# Shaping a minibinder against globin CTT-VI

The starting design is a 69-residue minibinder with three helices. It rests its second helix, the following loop and the start of its third helix against the target, globin CTT-VI from Chironomus thummi thummi.

Target sequence: AVLTTEQADLVKKTWSTVKFNEVDILYAVFKAYPDIMAKFPQFAGKDLDSIKDSAAFATHATRIVSFLSEVISLAGSDANIPAIQNLAKELATSHKPRGVSKDQFTEFRTALFTYLKAHINFDGPTETAWTLALDTTYAMLFSAMDS

Starting design: MEEFKKLLKELFPIIEEYIEEIKKASPEEYPEIKQRYKLKVQVLFMFDDDKEYNFAMKILEVVMKLTER

Here is the predicted structure of the unmutated complex.
Amino acid sequence: AVLTTEQADLVKKTWSTVKFNEVDILYAVFKAYPDIMAKFPQFAGKDLDSIKDSAAFATHATRIVSFLSEVISLAGSDANIPAIQNLAKELATSHKPRGVSKDQFTEFRTALFTYLKAHINFDGPTETAWTLALDTTYAMLFSAMDS
Amino acid sequence: MEEFKKLLKELFPIIEEYIEEIKKASPEEYPEIKQRYKLKVQVLFMFDDDKEYNFAMKILEVVMKLTER
């Protein structure tokens, strides 16, 4: 159900090549999907290009990418499945006051995957590993949103 | 005032859970437990401005220091 050790290592290795581009990653998401940007009070209604170089944008990008890095660090071990499920539940619970929909989580996934394909050497095994990782974690997220 | 009420309402249950878990844990378990609860607070405040996030994380850090044995 979860990634093999080899698939998890591919995800972790390739993530390590882009994870320090935090501003570029968040910029790509907001550029592709302005309705995601609108969910962040300090950015809503502002011009993306005018804020992308600000300290606030960099700090928030780091927070989001740090979260992704921690989730990715849990991949590849059955012992970590309960921890991943709990994070999915907390993420689903936190969206209530913000009105974040399943469609918006899917938009984030799509923008992230597009960014990865543009910045990683995405051979067949790498694409398969990332697709499985995203499918698995998003199934947990959406199940938590439905409960 | 509404931001403060939100912080208290949402953060305190997480703090209470941490305190209960750390009471049962040995010191060898502290790093893993701390990491899990830092992630929980990070997720809870993911969309919030940095000021509210940093304040929530500071509260958690103080609790973590006060509960270490």

The binder's second helix lies across target Phe67, Glu70 and Leu87, while its loop reaches target His60, Arg63 and Arg98. Every structure and binding outcome here is a computed prediction, not a measurement. Each trial changes binder residues in the working design, the best so far, and is judged against it.

## Trial 1: p.Val43His, p.Phe45Val, p.Met46Arg, p.Asp50His

Binder Val43 and Met46 rest on target Phe67, while binder Asp50 and the backbone of Phe45 engage target Arg63. With all four replaced, does the variant hold on as well as before?

Result: No, it is predicted to hold far less well, and no reliable pose emerges. Polar side chains may suit the aromatic patch poorly, but no single change can be blamed.

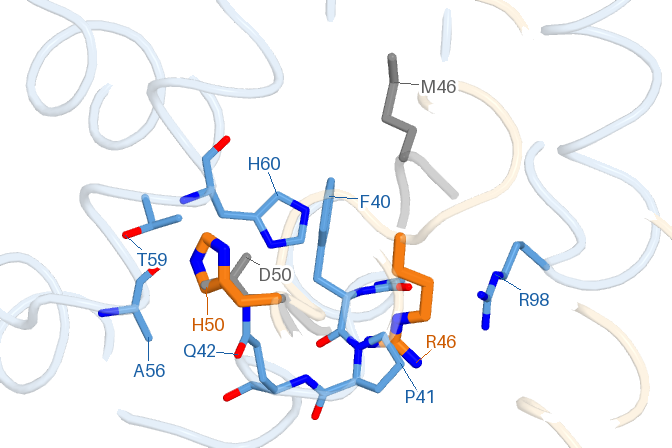
Changes p.Met46Arg and p.Asp50His are overlaid on the earlier pose near target Thr59 and His60, with old side chains gray, new ones orange and target residues blue. These views use one predicted model apiece and draw its polar contacts as dashes; a bond that most other predictions lack is treated as absent in the text.

## Trial 2: p.Gln35Ala

Binder Gln35, in the second helix, hydrogen-bonds to target Glu70. Should trimming it to alanine be avoided?

Result: Yes, predicted binding drops sharply, and the binder's placement becomes uncertain. Alanine's methyl group cannot donate a hydrogen bond, so the helix probably loses a polar anchor.

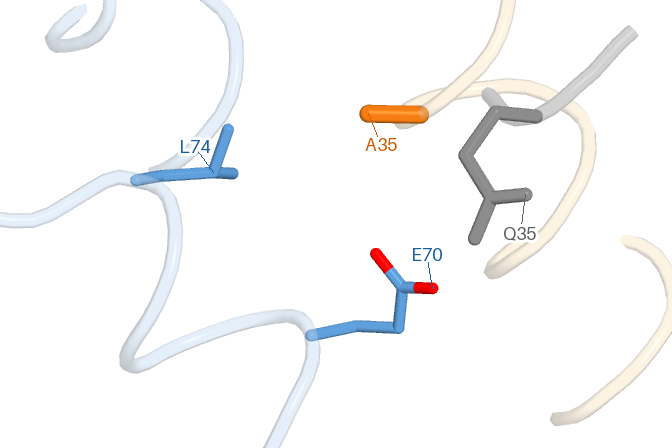
Change p.Gln35Ala is shown with target Glu70 and Leu74.

## Trial 3: p.Arg36Leu

Binder Arg36, next along the helix, has no consistent contact with the target. Is leucine a favourable change here?

Result: No, it is predicted to be unfavourable, and no dependable pose is found. The contacts do not explain the loss.

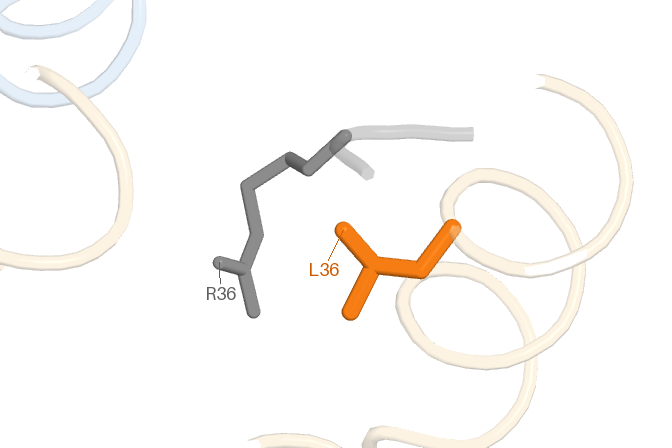
Change p.Arg36Leu is overlaid on the earlier pose, with no target residue near enough to draw.

## Trial 4: p.Gln42Tyr

Binder Gln42, in the second helix, hydrogen-bonds to the backbone of target Arg63 and leans on target Phe67. Does a tyrosine variant keep the same grip?

Result: No, its modelled grip is far weaker, with no clear bound position. A rigid ring is probably too bulky so near the target's backbone.

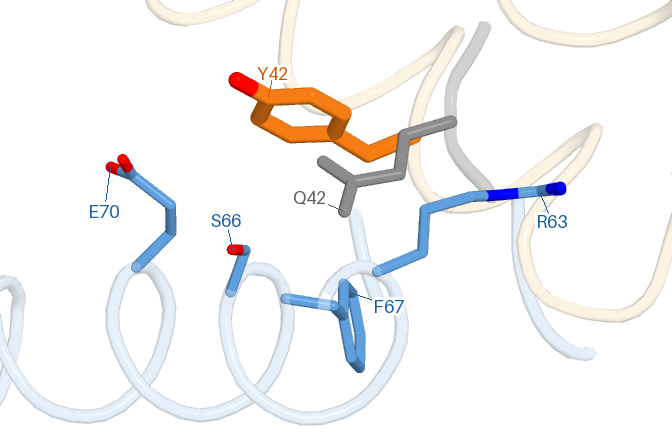
Change p.Gln42Tyr is shown with target Arg63, Ser66 and Phe67.

## Trial 5: p.Leu44Phe, p.Met46Tyr, p.Asp48Glu, p.Asp49Asn

Binder Leu44 grazes target Ser94. In the binder's loop, Met46 meets target His60 and Phe67, Asp48 pairs with target Arg98, and Asp49 touches target Gln42. Should this set be avoided?

Result: Yes, computed binding falls steeply, and the pose is unresolved. Most of these changes add bulk, which may crowd the loop against the target.

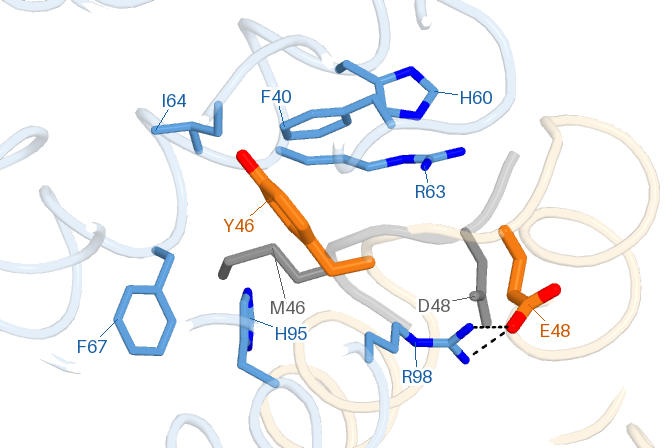
Changes p.Met46Tyr and p.Asp48Glu are shown with target His60, Arg63, Phe67 and Arg98.

## Trial 6: p.Phe45Glu, p.Met46Phe, p.Phe47Leu, p.Asp49Leu

Binder Phe47 nestles against target Lys39, Phe40, Arg98 and Val100. Its neighbours Phe45, Met46 and Asp49 hydrogen-bond to target Arg63, His60 and Gln42, respectively. Would you call this combination favourable?

Result: No, it is predicted to be strongly unfavourable, leaving no trustworthy pose. Losing the flexible methionine or adding charge at binder position 45 might disturb the loop, but the effects cannot be separated.

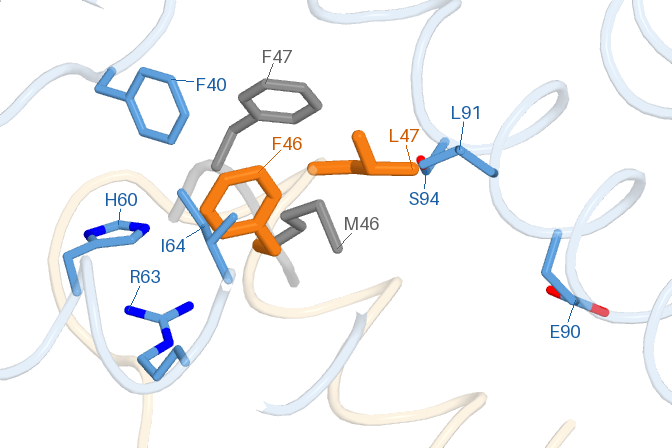
Changes p.Met46Phe and p.Phe47Leu are overlaid on the earlier pose near target Phe40, His60 and Leu91.

## Trial 7: p.Val43Ile, p.Asp48Ser

Binder Val43 sits among target Phe67, Glu90 and Leu91. Binder Asp48 forms a salt bridge with target Arg98 and a backbone hydrogen bond to target Arg63. Does this variant hold on equally well?

Result: No, its predicted hold is much poorer, and its placement is unclear. Isoleucine may overfill a snug site, although the serine could also contribute.

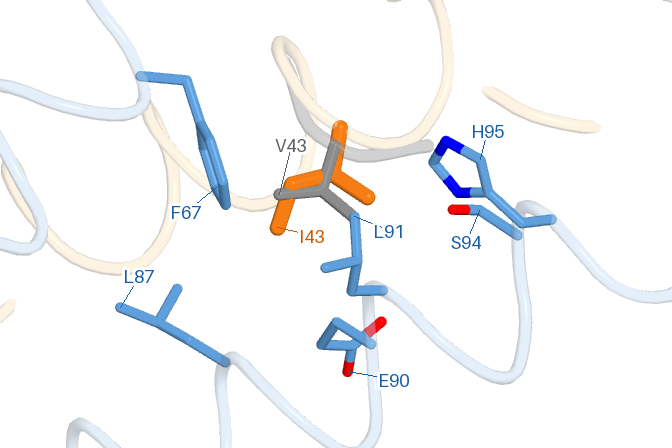
Change p.Val43Ile is shown with target Phe67, Glu90 and Leu91.

## Trial 8: p.Leu39Ala, p.Phe47Leu

Binder Leu39, in the second helix, presses on target Glu70 and Leu87, while binder Phe47 fills the patch around target Phe40. Should shrinking both be avoided?

Result: No, it greatly boosts predicted binding, and both changes enter the working design. Binder Ala39 still touches target Glu70, and Leu47 meets target Phe40, His95 and Arg98. Binder Lys40 gains a hydrogen bond to target Asn86, while binder Gln42 loses its bond to target Arg63.

The binder's loop also trades backbone bonds: Met46 switches from target His60 to Arg63, and Asp48 picks up target His60. Smaller side chains may let the binder settle better, though neither change can take sole credit.

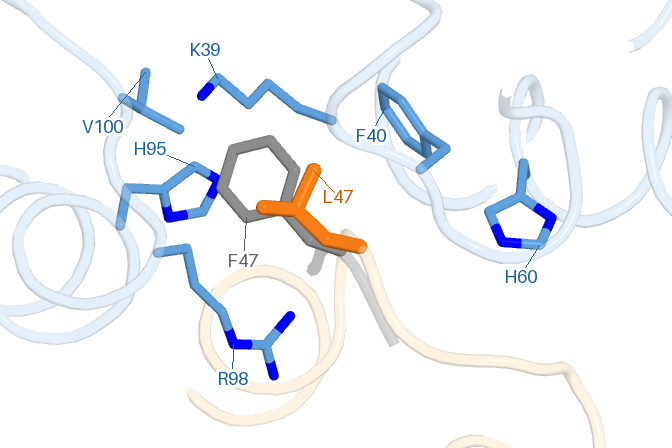
Change p.Phe47Leu is shown with target Phe40, His95 and Arg98.

## Trial 9: p.Lys40Asn, p.Val43Leu, p.Phe45Gln, p.Leu47Tyr

Binder Lys40 bonds to target Asn86, and Phe45 to target Arg63. Binder Val43 and Leu47 cover target Phe67 and Phe40, respectively. Are these changes favourable?

Result: No, they are computed to be very unfavourable, with no convincing pose. Larger residues at binder positions 43 and 47 may fit poorly, and asparagine lacks lysine's reach.

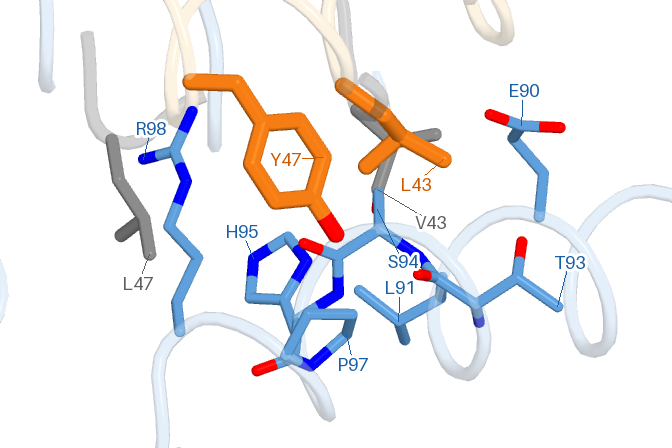
Changes p.Leu47Tyr and p.Val43Leu are overlaid on the earlier pose near target Leu91, Ser94 and His95.

## Trial 10: p.Arg36Lys, p.Gln42Leu, p.Leu44Arg, p.Tyr53Asp

Binder Arg36 now touches target Ala83, while binder Gln42 and Leu44 only skim the surface. Tyr53, in the binder's third helix, lies against target Arg63. Does the variant hold as firmly?

Result: No, it is expected to hold far less firmly, and it cannot be placed reliably. Removing the aromatic cover from target Arg63 is one possible cause among several.

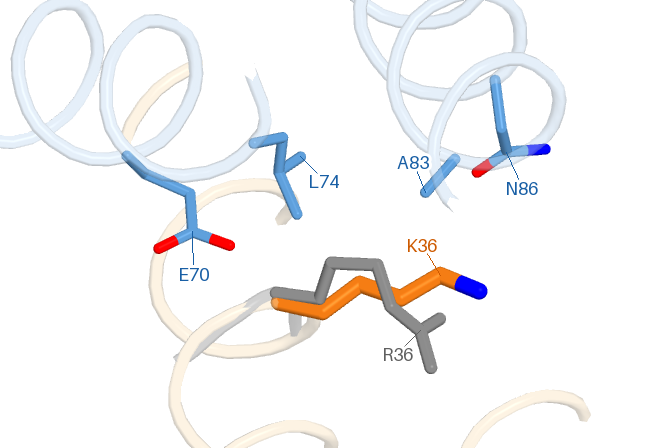
Change p.Arg36Lys is overlaid on the earlier pose near target Glu70, Ala83 and Asn86.

## Trial 11: p.Gln42Asn

Binder Gln42 only brushes target Arg63, Ser66 and Phe67. Asparagine offers the same amide on a side chain one carbon shorter. Should this change be avoided?

Result: No, predicted binding improves, and the working design keeps it. Binder Asn42 rests on target Arg63 and hydrogen-bonds to its backbone, suggesting that the shorter amide better matches the gap. Binder Ala39 also gains contact with target Leu87, and Met46 with target Arg63.

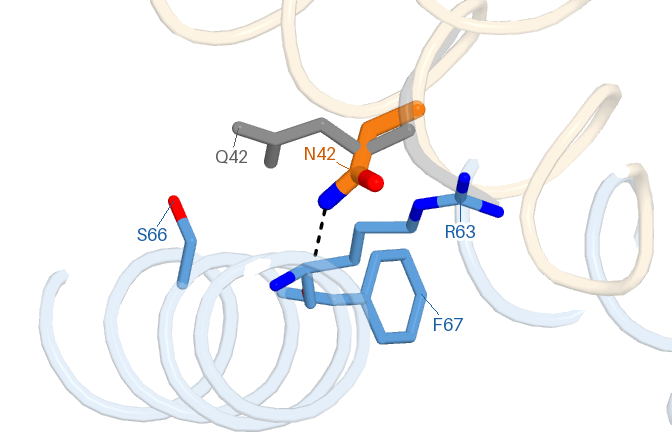
Change p.Gln42Asn is shown with target Arg63, Ser66 and Phe67.

## Trial 12: p.Leu47Phe, p.Asp48Phe

Binder Leu47 contacts target Phe40, His95 and Arg98. Binder Asp48 pairs with that arginine and bonds through its backbone to target His60 and Arg63. Are two aromatic rings favourable here?

Result: No, they are predicted to be highly unfavourable. Binder Phe47 keeps the same partners, but Phe48 loses the salt bridge and the bond to target His60. Binder Phe45 loses its bond to target Arg63, and Met46 leaves target Phe67 and His95. The added bulk seems to unseat the loop.

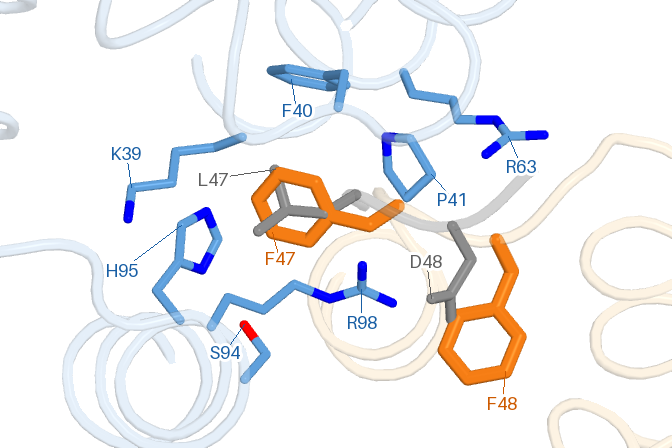
Changes p.Leu47Phe and p.Asp48Phe are shown with target Phe40, Arg63, His95 and Arg98.

## Trial 13: p.Pro13Lys, p.Asn42His, p.Asp48Ser, p.Asp50Glu

Pro13, in the binder's first helix, makes no lasting target contact. Binder Asn42, Asp48 and Asp50 all engage target Arg63, and Asp50 also bonds to target Gln42 and Thr59. Does the variant retain its hold?

Result: No, the modelled hold is far weaker, without a well-defined pose. Larger side chains at binder positions 42 and 50 may upset the network around target Arg63, though neither is tested alone.

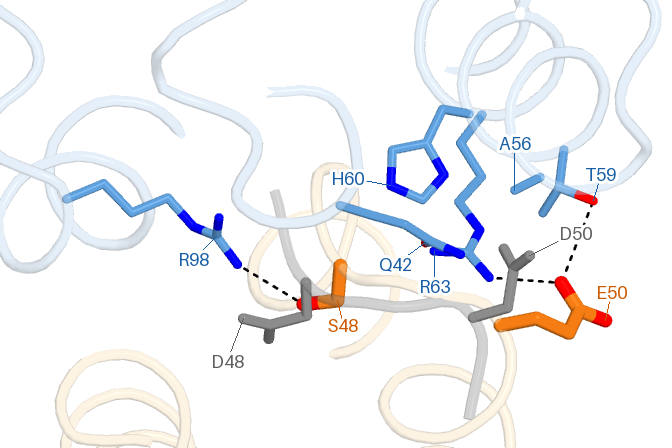
Changes p.Asp50Glu and p.Asp48Ser are shown with target Gln42, Thr59, Arg63 and Arg98.

## Trial 14: p.Lys6Gln, p.Gln35Arg, p.Arg36Leu, p.Asp48Ala

Lys6, in the binder's first helix, puts a positive charge near the likewise positive target Arg98, the partner of binder Asp48. Binder Gln35 and Arg36 lightly touch target Glu70. Should this set be avoided?

Result: No, it raises predicted binding, and all four changes join the working design. Binder Arg35 forms a salt bridge with target Glu70, and Leu36 meets target Leu87. Binder Ala48 gives up the salt bridge but keeps its backbone bonds. Target Arg98, only grazed by binder Gln6, now pairs with binder Glu3 and Glu10 and rests on binder Leu7, leaving Leu47.

Better charge matching probably helps, but the credit belongs to the set. Notice that p.Arg36Leu, unfavourable alone in the starting design, is accommodated here.

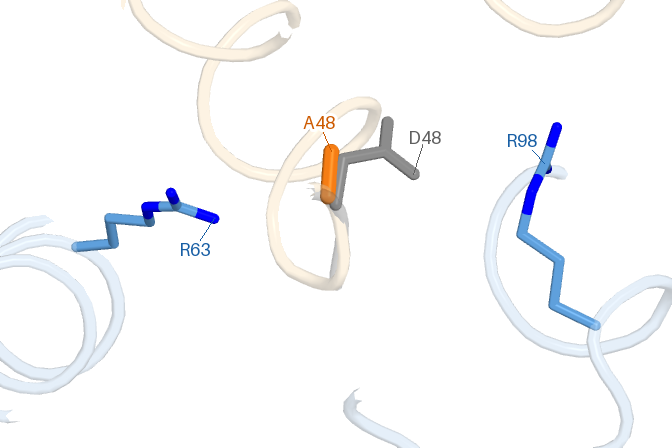
Change p.Asp48Ala is shown with target Arg63 and Arg98.

## Trial 15: p.Leu7Asp, p.Leu66Lys

Binder Leu7 supports target Arg98, while Leu66, in the binder's third helix, has no regular target partner. Is giving both a charge favourable?

Result: No, it is predicted to be unfavourable. Binder Asp7 forms a salt bridge with target Arg98, but binder Glu3 loses its own, and Lys66 remains without a partner. The new pairing may not repay the lost nonpolar contact.

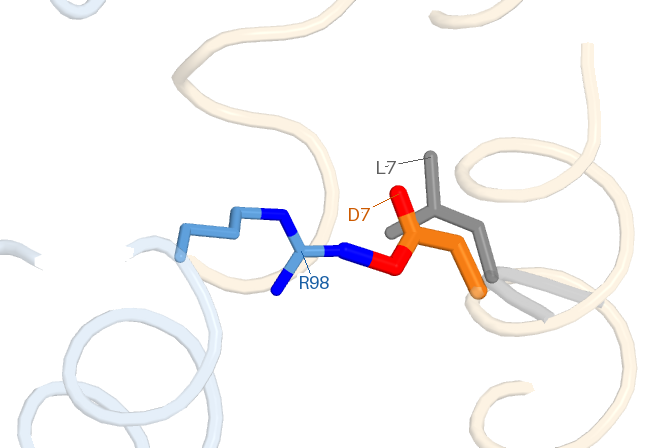
Change p.Leu7Asp is shown with target Arg98.

## Trial 16: p.Leu7Gln, p.Tyr53Asp

Binder Leu7 and Tyr53 lie against target Arg98 and Arg63, respectively. Does the binder hold on as well with polar replacements?

Result: No, its computed hold is much weaker, and no credible pose appears. Arginine has a hydrocarbon stem and a flat tip as well as a charge, so losing either supporting surface may be costly.

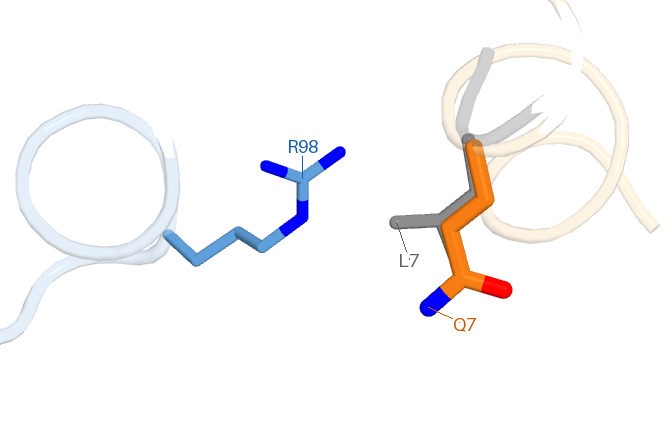
Change p.Leu7Gln is overlaid on the earlier pose near target Arg98.

## Trial 17: p.Leu7Asp

Here binder Leu7, beside target Arg98, is the only residue replaced. Should aspartate on its own be avoided?

Result: Yes, predicted binding drops. Binder Asp7 again pairs with target Arg98, and binder Leu47 regains contact with that arginine. With binder Glu3 and Glu10 already supplying negative charge, leucine's nonpolar surface is probably worth more than another acid.

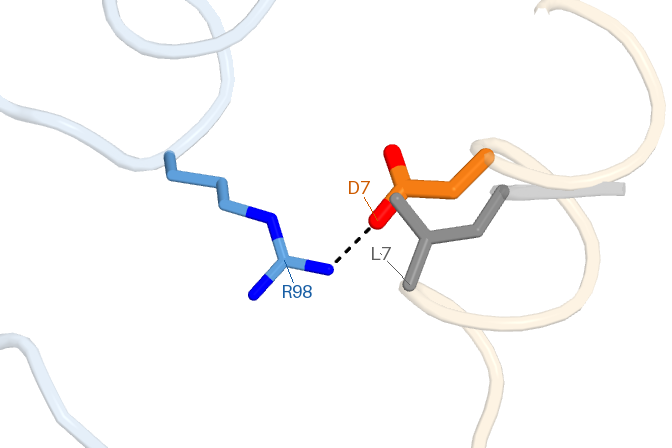
Change p.Leu7Asp is shown beside target Arg98.

## What the target wants

The best design is the one from trial 14, predicted to bind far better than the start. It carries p.Lys6Gln, p.Gln35Arg, p.Arg36Leu, p.Leu39Ala, p.Gln42Asn, p.Phe47Leu and p.Asp48Ala.

Final design: MEEFKQLLKELFPIIEEYIEEIKKASPEEYPEIKRLYKAKVNVLFMLADDKEYNFAMKILEVVMKLTER

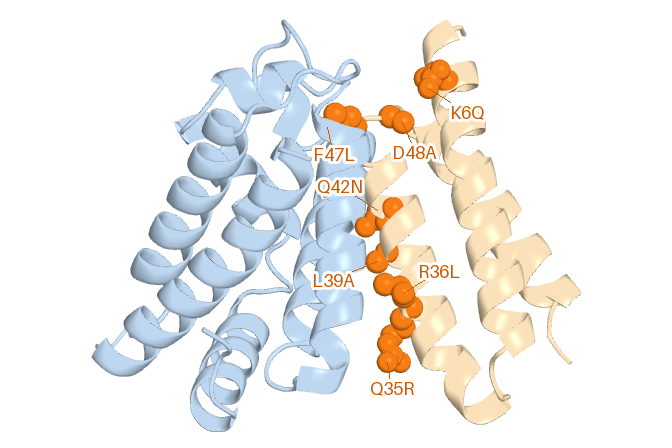
The whole final complex shows the target in pale blue and the binder in pale orange, with side chains that differ from the start as orange spheres.

Along the binder's second helix, the predictions favour a long hydrogen-bond donor such as Arg35 facing target Glu70, Leu36 and a small Ala39 against target Leu87, and Lys40 beside target Asn86 and Glu90. A compact Val43 suits target Phe67 and Leu91. The short amide of binder Asn42, bonded to the backbone of target Arg63, is the only gain traced to a single change.

In the binder's loop, they favour flexible, nonpolar Met46 and Leu47 against target Phe67, Phe40 and His95. Binder position 48 can be as small as alanine, since its backbone makes the bonds to target His60 and Arg63.

Both target arginines appear to want negative charge together with a surface to lie on. Binder Asp50 and Tyr53 provide these for target Arg63, and binder Glu3, Glu10 and Leu7 for target Arg98.

The predictions argue against alanine at binder position 35, tyrosine at 42 and aspartate at 7. Less directly, because the changes come in groups, they also discourage enlarging binder Val43, crowding the loop with aromatic rings and replacing binder Tyr53 with an acid.